# Mutating an antibody Fv against HxsD

The target is the His-Xaa-Ser system protein HxsD from Verrucomicrobiota.

Target sequence: MLSKFSIDYIVQPQHNVRVFTHYTDDPVEVEDFLMHLLVSRTRIVAIRHDSVALTGHQFDKLLKNAAERIASTLLRESLSLDAELVKLRFGFAA

Starting Fv, numbered sequentially along each chain: VH: QVQLVQSGAEVKKPGASVKVSCKAFGYTFIFYSIHWVRQAPGQGLEWVGWISPLGGYTRYAQKFQGRVTMTRDTSISTAYMELSRLRSDDTAVYYCARNLPPEMPIIASWGQGTMVTVSS VL: DIQMTQSPSSVSASVGDRVTIACQASQYISDDLNWYQQRPGKAPQLLIYAADDLESGVPSRFSGSGSGTDFTLTINSLQPEDFATYYCQQSFGTPFTFGGGTKLEIK

Every structure and binding outcome here is a computed prediction, not a measurement.

## 1. Heavy-chain Y57D + light-chain Y49N

Does this pair improve, impair or maintain the starting design's binding? It likely impairs it severely.

Heavy-chain Tyr57, in CDR-H2, hydrogen-bonds to target Asp26 and Glu29 and lies against both, as well as Val28 and Asp32. Aspartate would remove the ring and bring negative charge to an acidic patch. Light-chain Tyr49, in the framework, has no steady contact to lose. The mutant cannot be placed reliably on the target, so repulsion remains an inference.

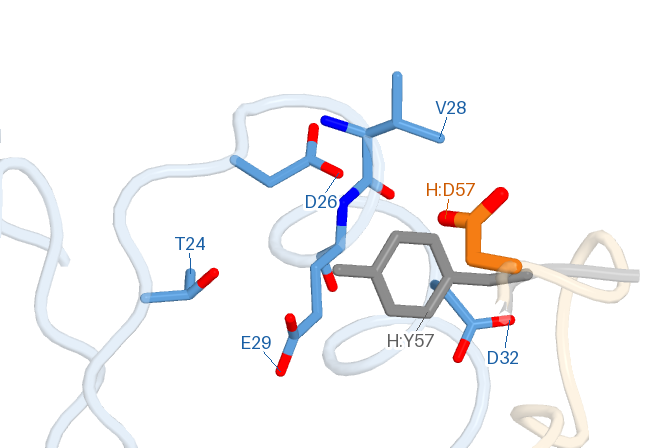
Heavy-chain Y57D laid onto the earlier pose near target Asp26, Glu29 and Asp32, with the old side chain gray, the new one orange and target residues blue. Here and below, any dashes link polar atoms that lie close in one sampled model; the discussion ignores those that don't recur across predictions.

## 2. Heavy-chain G55I + Y57F

How does this mutant compare with the running best, still the starting design? It probably underperforms.

Heavy-chain Gly55, also in CDR-H2, hydrogen-bonds through its backbone to target Arg69, and a branched isoleucine may crowd that spot. Phenylalanine at 57 keeps the ring but lacks tyrosine's hydrogen-bonding hydroxyl. With no trustworthy pose, either mutation could be responsible.

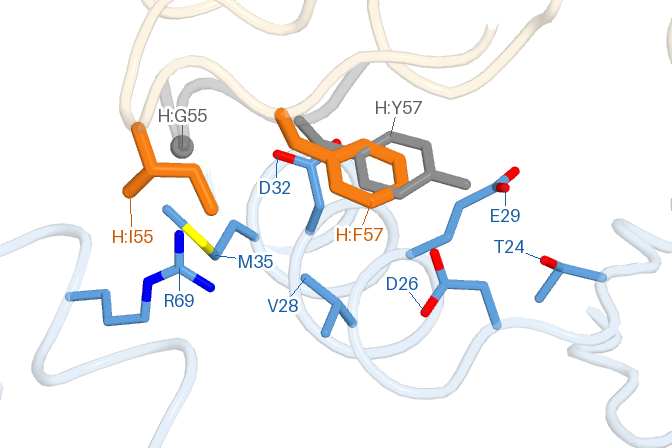
Heavy-chain G55I + Y57F laid onto the earlier pose near target Asp26, Glu29, Asp32 and Arg69.

## 3. Heavy-chain Y57H + R59Y

Does this mutant retain less affinity than the running best? Yes, it is predicted to retain far less.

Heavy-chain Arg59 forms a salt bridge with target Glu29, which a neutral tyrosine cannot do. Histidine at 57 is shorter than tyrosine and may not reach the same partners. Both mutations plausibly loosen CDR-H2's hold on the acidic patch, though the new contacts are uncertain.

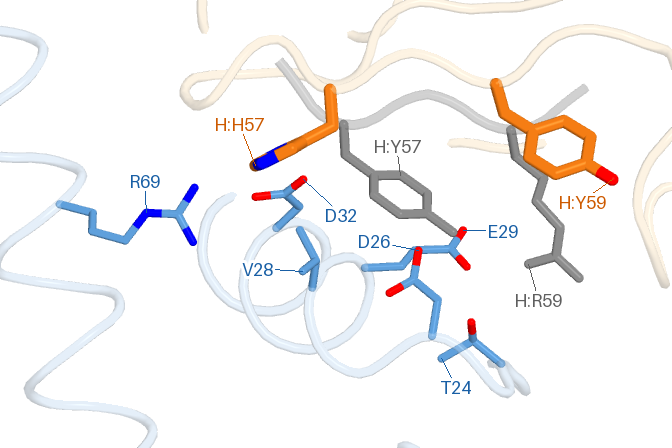
Heavy-chain Y57H + R59Y with target Asp26, Val28, Glu29 and Asp32.

## 4. Light-chain A50Y

Up, down or flat: where does binding go after A50Y? Down, by prediction.

Light-chain Ala50, in CDR-L2, only grazes target Arg18. A light touch need not mean spare room, and a tyrosine ring may be too large here. No dependable pose is available to confirm this.

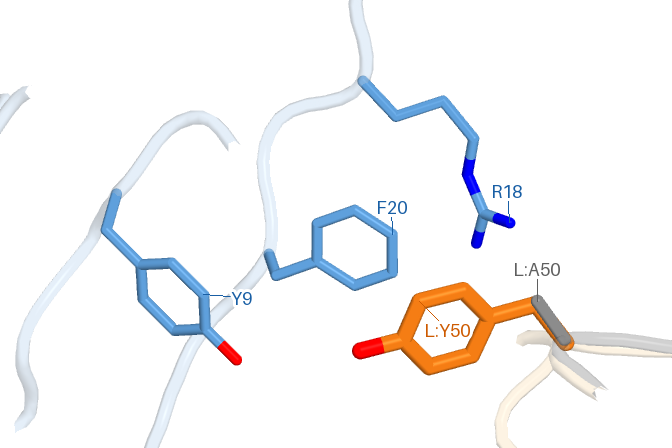
Light-chain A50Y laid onto the earlier pose near target Tyr9, Arg18 and Phe20.

## 5. Heavy-chain G55F + Y57R

Will the target be bound less tightly after these mutations? Yes, looser binding is expected.

Arginine might seem suited to target Asp26, Glu29 and Asp32, but it replaces a ring that lies against all three. Phenylalanine meanwhile adds bulk where the binder's backbone meets target Arg69. The mutant's placement is unresolved, and the two effects cannot be separated.

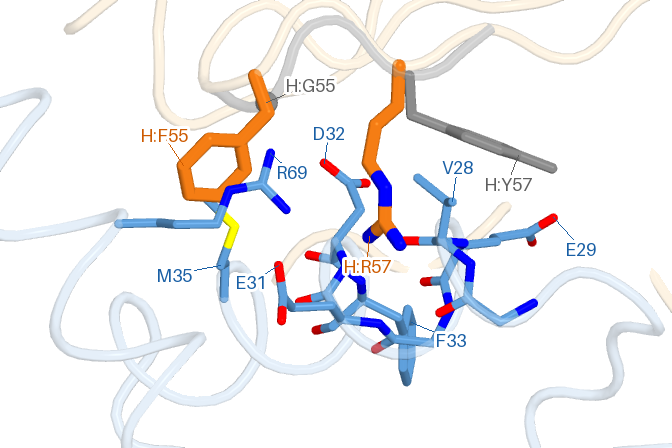
Heavy-chain G55F + Y57R laid onto the earlier pose near target Glu29, Asp32, Met35 and Arg69.

## 6. Heavy-chain Y57N + light-chain D31W

Would you estimate that this pair helps, harms or preserves binding? It likely harms it.

Light-chain Asp31, in CDR-L1, forms a salt bridge with target Arg18, and tryptophan has no charge to sustain it. Asparagine at heavy-chain 57 can hydrogen-bond but offers much less packing surface than tyrosine. Either loss could matter, and the model gives no firm pose.

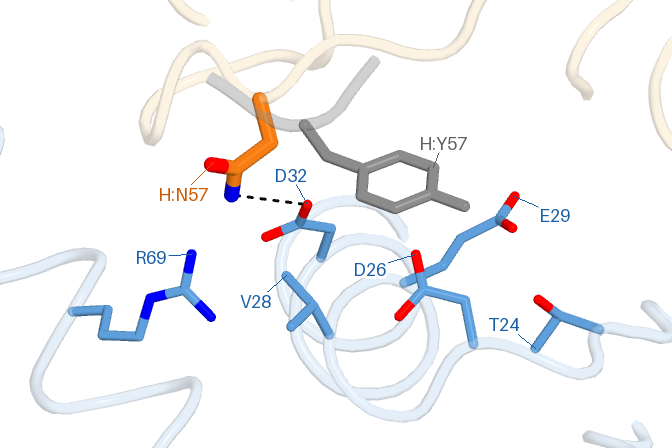
Heavy-chain Y57N with target Asp26, Val28, Glu29 and Asp32.

## 7. Heavy-chain G55S

How does G55S fare against the running best? It probably outperforms it.

Heavy-chain Ser55 keeps the backbone hydrogen bond to target Arg69, adds a hydrogen bond to Asp32, and nestles against Asp32 and Met35. A small polar side chain appears to fill space that glycine leaves empty beside this target helix. G55S is carried forward.

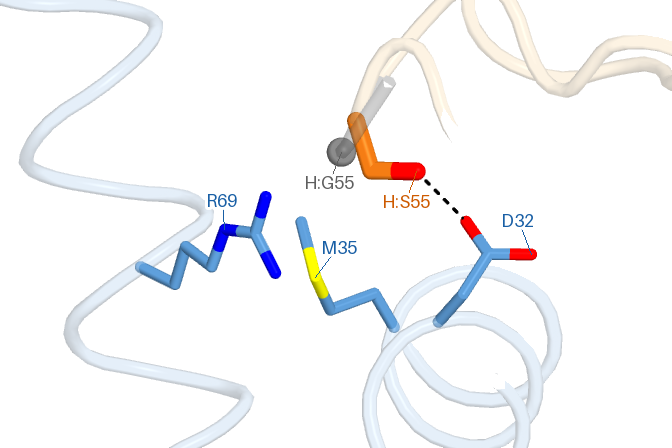
Heavy-chain G55S with target Asp32, Met35 and Arg69.

## 8. Heavy-chain S55F

Does S55F leave less affinity than the running best has? Yes, much less in the prediction.

Phenylalanine cannot reproduce serine's hydrogen bond to target Asp32, and its ring probably exceeds the space beside Met35 and Arg69. No reliable pose emerges, but this single mutation ties the loss to heavy-chain position 55.

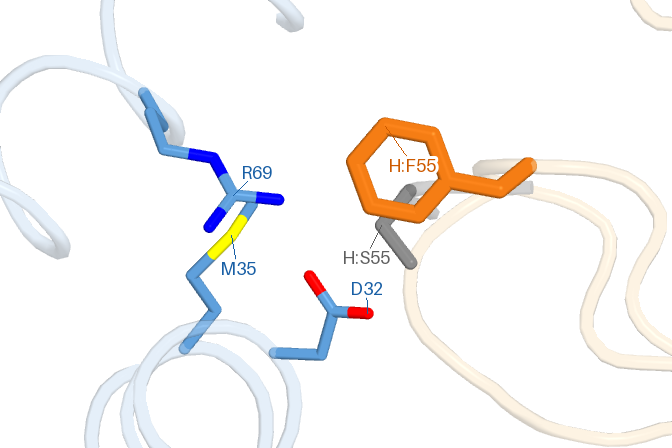
Heavy-chain S55F with target Asp32, Met35 and Arg69.

## 9. Heavy-chain S55N + E103I

Does binding rise, fall or stay level with this pair? Predicted binding falls.

Heavy-chain Asn55 still touches and hydrogen-bonds to target Asp32, but loses the Met35 packing and the backbone bond to Arg69. In CDR-H3, Ile103 keeps glutamate's contacts with target Val11 and Phe20 but gives up Tyr9. A new contact between heavy-chain Leu54 and target Thr73 apparently fails to compensate.

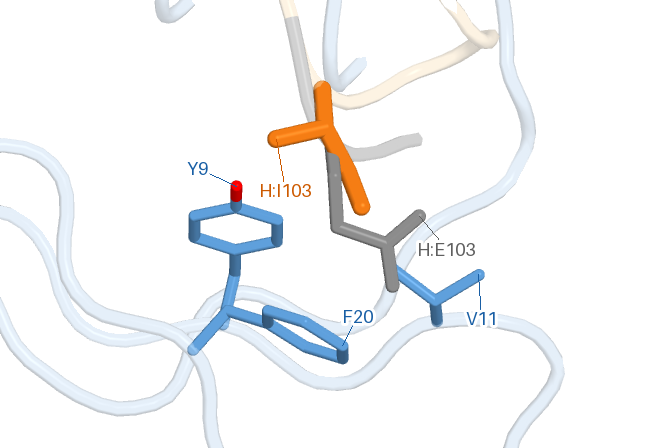
Heavy-chain E103I with target Tyr9, Val11 and Phe20.

## 10. Light-chain D53E

Will D53E loosen the hold on the target? No, the modelled hold is tighter.

At this CDR-L2 position, both aspartate and glutamate rest against target Arg18 and form a salt bridge with it. Elsewhere, heavy-chain Glu103 loses its packing with target Tyr9. The contacts do not explain the gain, although glutamate's extra reach may improve the bridge's geometry. D53E joins the running best.

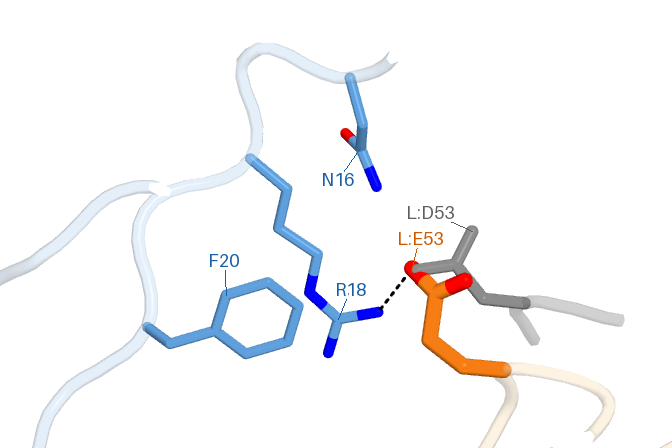
Light-chain D53E with target Asn16, Arg18 and Phe20.

## 11. Heavy-chain S55K + P105V

Is binding improved, impaired or maintained here? It is likely impaired, and heavily.

Lysine could in principle pair with target Asp32, but it is much longer than serine and brings positive charge near target Arg69. Heavy-chain Pro105 has no steady contact at this stage, yet replacing it could alter the shape of CDR-H3. Without a credible pose, both explanations remain open.

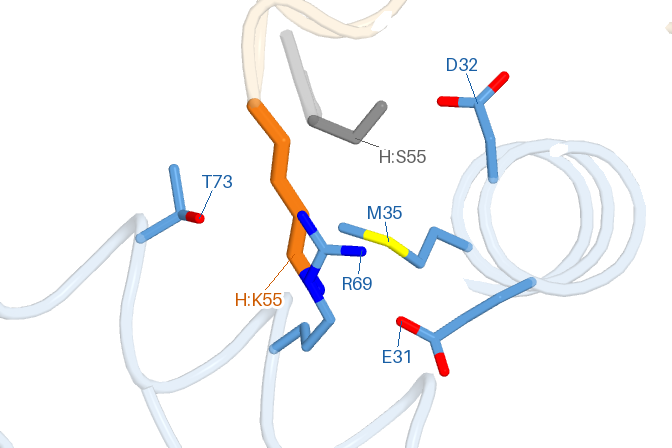
Heavy-chain S55K laid onto the earlier pose near target Asp32, Met35 and Arg69.

## 12. Heavy-chain M104L

Where does M104L stand relative to the running best? Probably far behind.

Heavy-chain Met104 only brushes target Tyr9, whereas leucine packs against Tyr9, Val11 and Phe20. Neighbouring Glu103 also gains contacts with target Tyr9 and Thr42. However, heavy-chain Pro102 parts from target Val11, and light-chain Ala50 from target Phe20. The loop seems to settle differently, but these exchanges do not readily explain so large a drop.

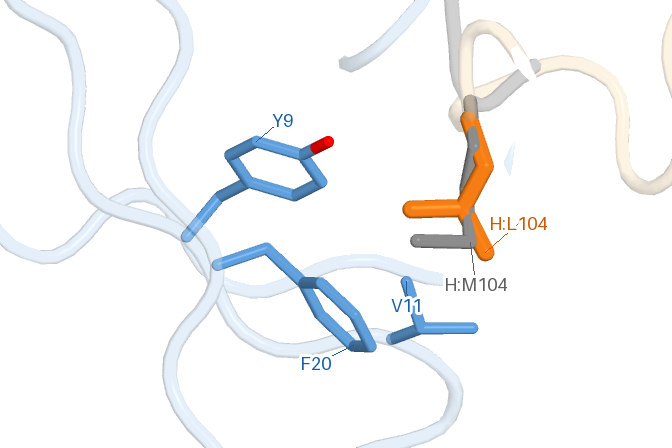
Heavy-chain M104L with target Tyr9, Val11 and Phe20.

## 13. Heavy-chain I30L + light-chain D32K

Does this mutant keep less affinity than the running best? No, it is predicted to hold more.

In CDR-H1, Ile30 merely skims target His36, Thr73, Leu74 and Glu77, while Leu30 settles against Thr73. In CDR-L1, Asp32 hardly reaches target Thr21, while the longer Lys32 hydrogen-bonds to that residue's backbone and lies against target Tyr23. Together these gains seem to outweigh a lost salt bridge between heavy-chain Arg59 and target Glu29. Both mutations are kept.

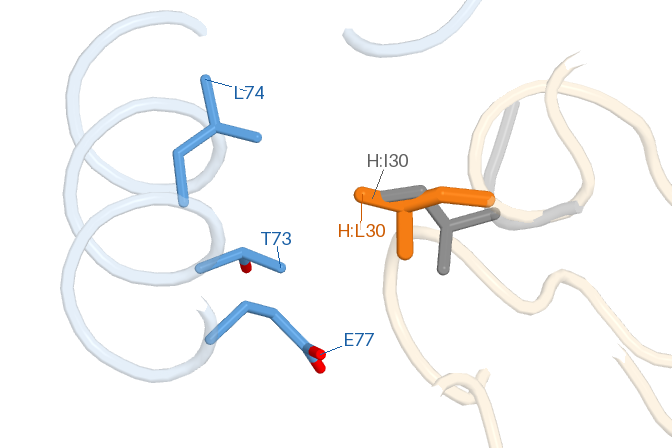
Heavy-chain I30L with target Thr73, Leu74 and Glu77.

## 14. Heavy-chain P101G + M104L

Up, down or flat after these CDR-H3 mutations? Computed binding goes up.

Heavy-chain position 101 has no steady target contact as either residue. Met104, which in the running best lies against target Phe33 and His36, becomes a leucine against Phe20. Heavy-chain Glu103 gains a backbone hydrogen bond to target Tyr9, and light-chain Glu53 reaches target Pro13, while heavy-chain Ser52 loses its bond to target His36.

M104L alone fares badly in mutant 12, so context matters. Glycine may let the loop accommodate leucine, but the mutations from mutant 13 are now present too. The pair is carried forward.

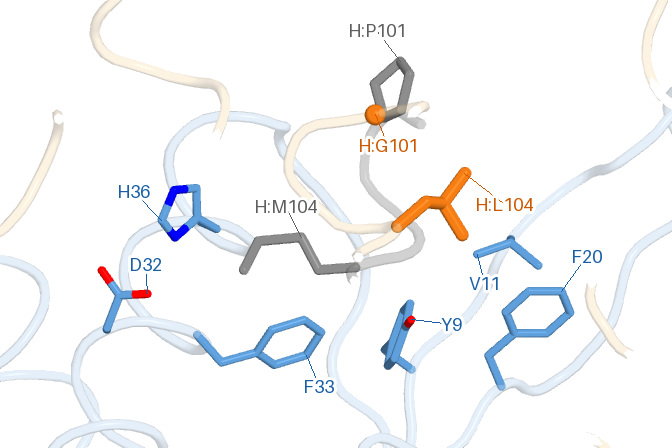
Heavy-chain P101G + M104L with target Tyr9, Phe20, Phe33 and His36.

## 15. Heavy-chain E103M

Will the target be held less tightly after E103M? Yes, far less tightly, as modelled.

Heavy-chain Met103 keeps glutamate's backbone bond and packing with target Tyr9, and adds Val11, Phe33, Leu37 and Thr42. Heavy-chain Ser52 and Pro102 gain hydrogen bonds to target His36. Yet light-chain Tyr49 and Ala50 leave target Phe20, and Ala50 loses its backbone bond to target Arg18. Seating CDR-H3 more deeply may come at the light chain's expense.

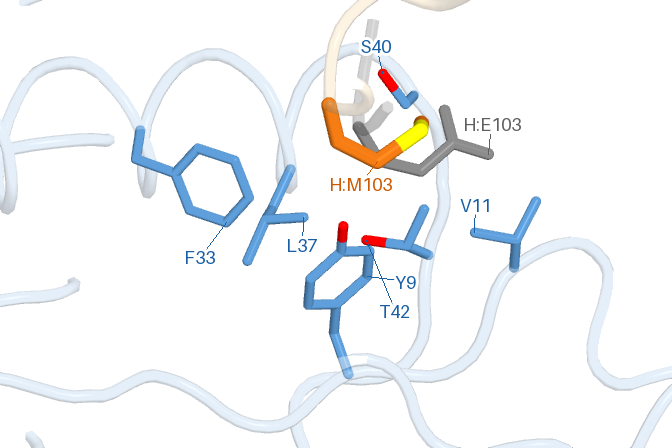
Heavy-chain E103M with target Tyr9, Val11, Phe33, Leu37 and Thr42.

## 16. Heavy-chain L30I + P102D

Do you expect this pair to improve, impair or maintain binding? It likely impairs it greatly.

Heavy-chain Ile30 keeps leucine's contact with target Glu77 but loses Thr73. Heavy-chain Pro102 rests on target Ser40, whereas aspartate only grazes Ser40 and Arg41. The bond from heavy-chain Glu103 to target Tyr9 also disappears, as does packing of heavy-chain Leu54 with target Val39 and light-chain Tyr49 with target Phe20. Losing proline's rigidity may unsettle the loop, though neither mutation is tested alone.

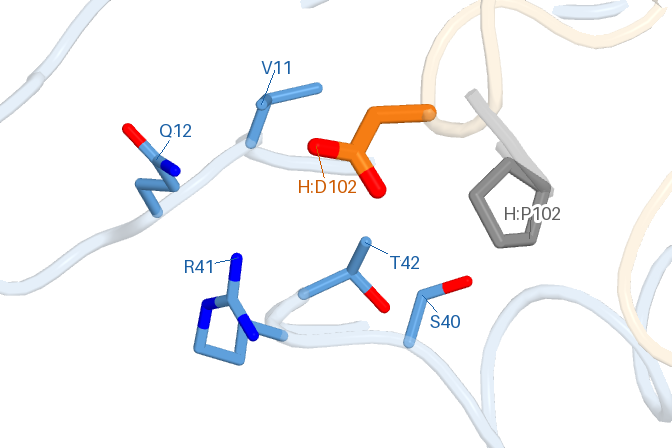
Heavy-chain P102D near target Ser40, Arg41 and Thr42, with the old binder laid onto the new pose.

## What HxsD wants from a binder

The overall best is mutant 14, predicted to bind far better than the start. It carries heavy-chain I30L + G55S + P101G + M104L and light-chain D32K + D53E.

Final sequence: VH: QVQLVQSGAEVKKPGASVKVSCKAFGYTFLFYSIHWVRQAPGQGLEWVGWISPLSGYTRYAQKFQGRVTMTRDTSISTAYMELSRLRSDDTAVYYCARNLGPELPIIASWGQGTMVTVSS VL: DIQMTQSPSSVSASVGDRVTIACQASQYISDKLNWYQQRPGKAPQLLIYAADELESGVPSRFSGSGSGTDFTLTINSLQPEDFATYYCQQSFGTPFTFGGGTKLEIK

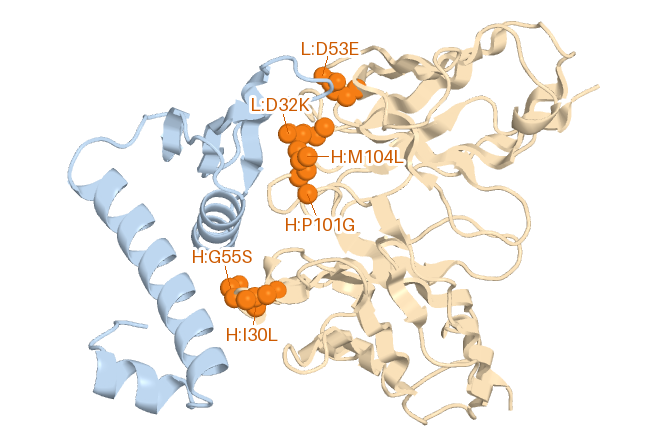
The final complex, with the target pale blue, the binder pale orange and side chains that differ from the start as orange spheres.

Against target Asp26, Glu29 and Asp32, the predictions favor a heavy chain with a small hydrogen-bonding serine at 55, tyrosine at 57 and a positive Arg59. Every mutant replacing Tyr57 does worse, though each carries a second mutation. Heavy-chain Leu30, Phe31, Trp50 and Leu54 add nonpolar packing along the target's helices.

Around target Arg18, they favor acidic light-chain residues: Asp31, Asp52 and Glu53. Light-chain Ala50 stays small beside target Phe20, and the long Lys32 reaches target Thr21 and Tyr23. In CDR-H3, the favored combination is Gly101, Pro102, Glu103, Leu104 and Pro105, which meets target Tyr9, Phe20, Phe33 and Ser40.

The predictions argue against bulk at heavy-chain 55 or light-chain 50, against giving up Tyr57, and against a hydrophobic replacement for heavy-chain Glu103. They also disfavor extra CDR-H3 packing that comes with lost light-chain contact at target Phe20.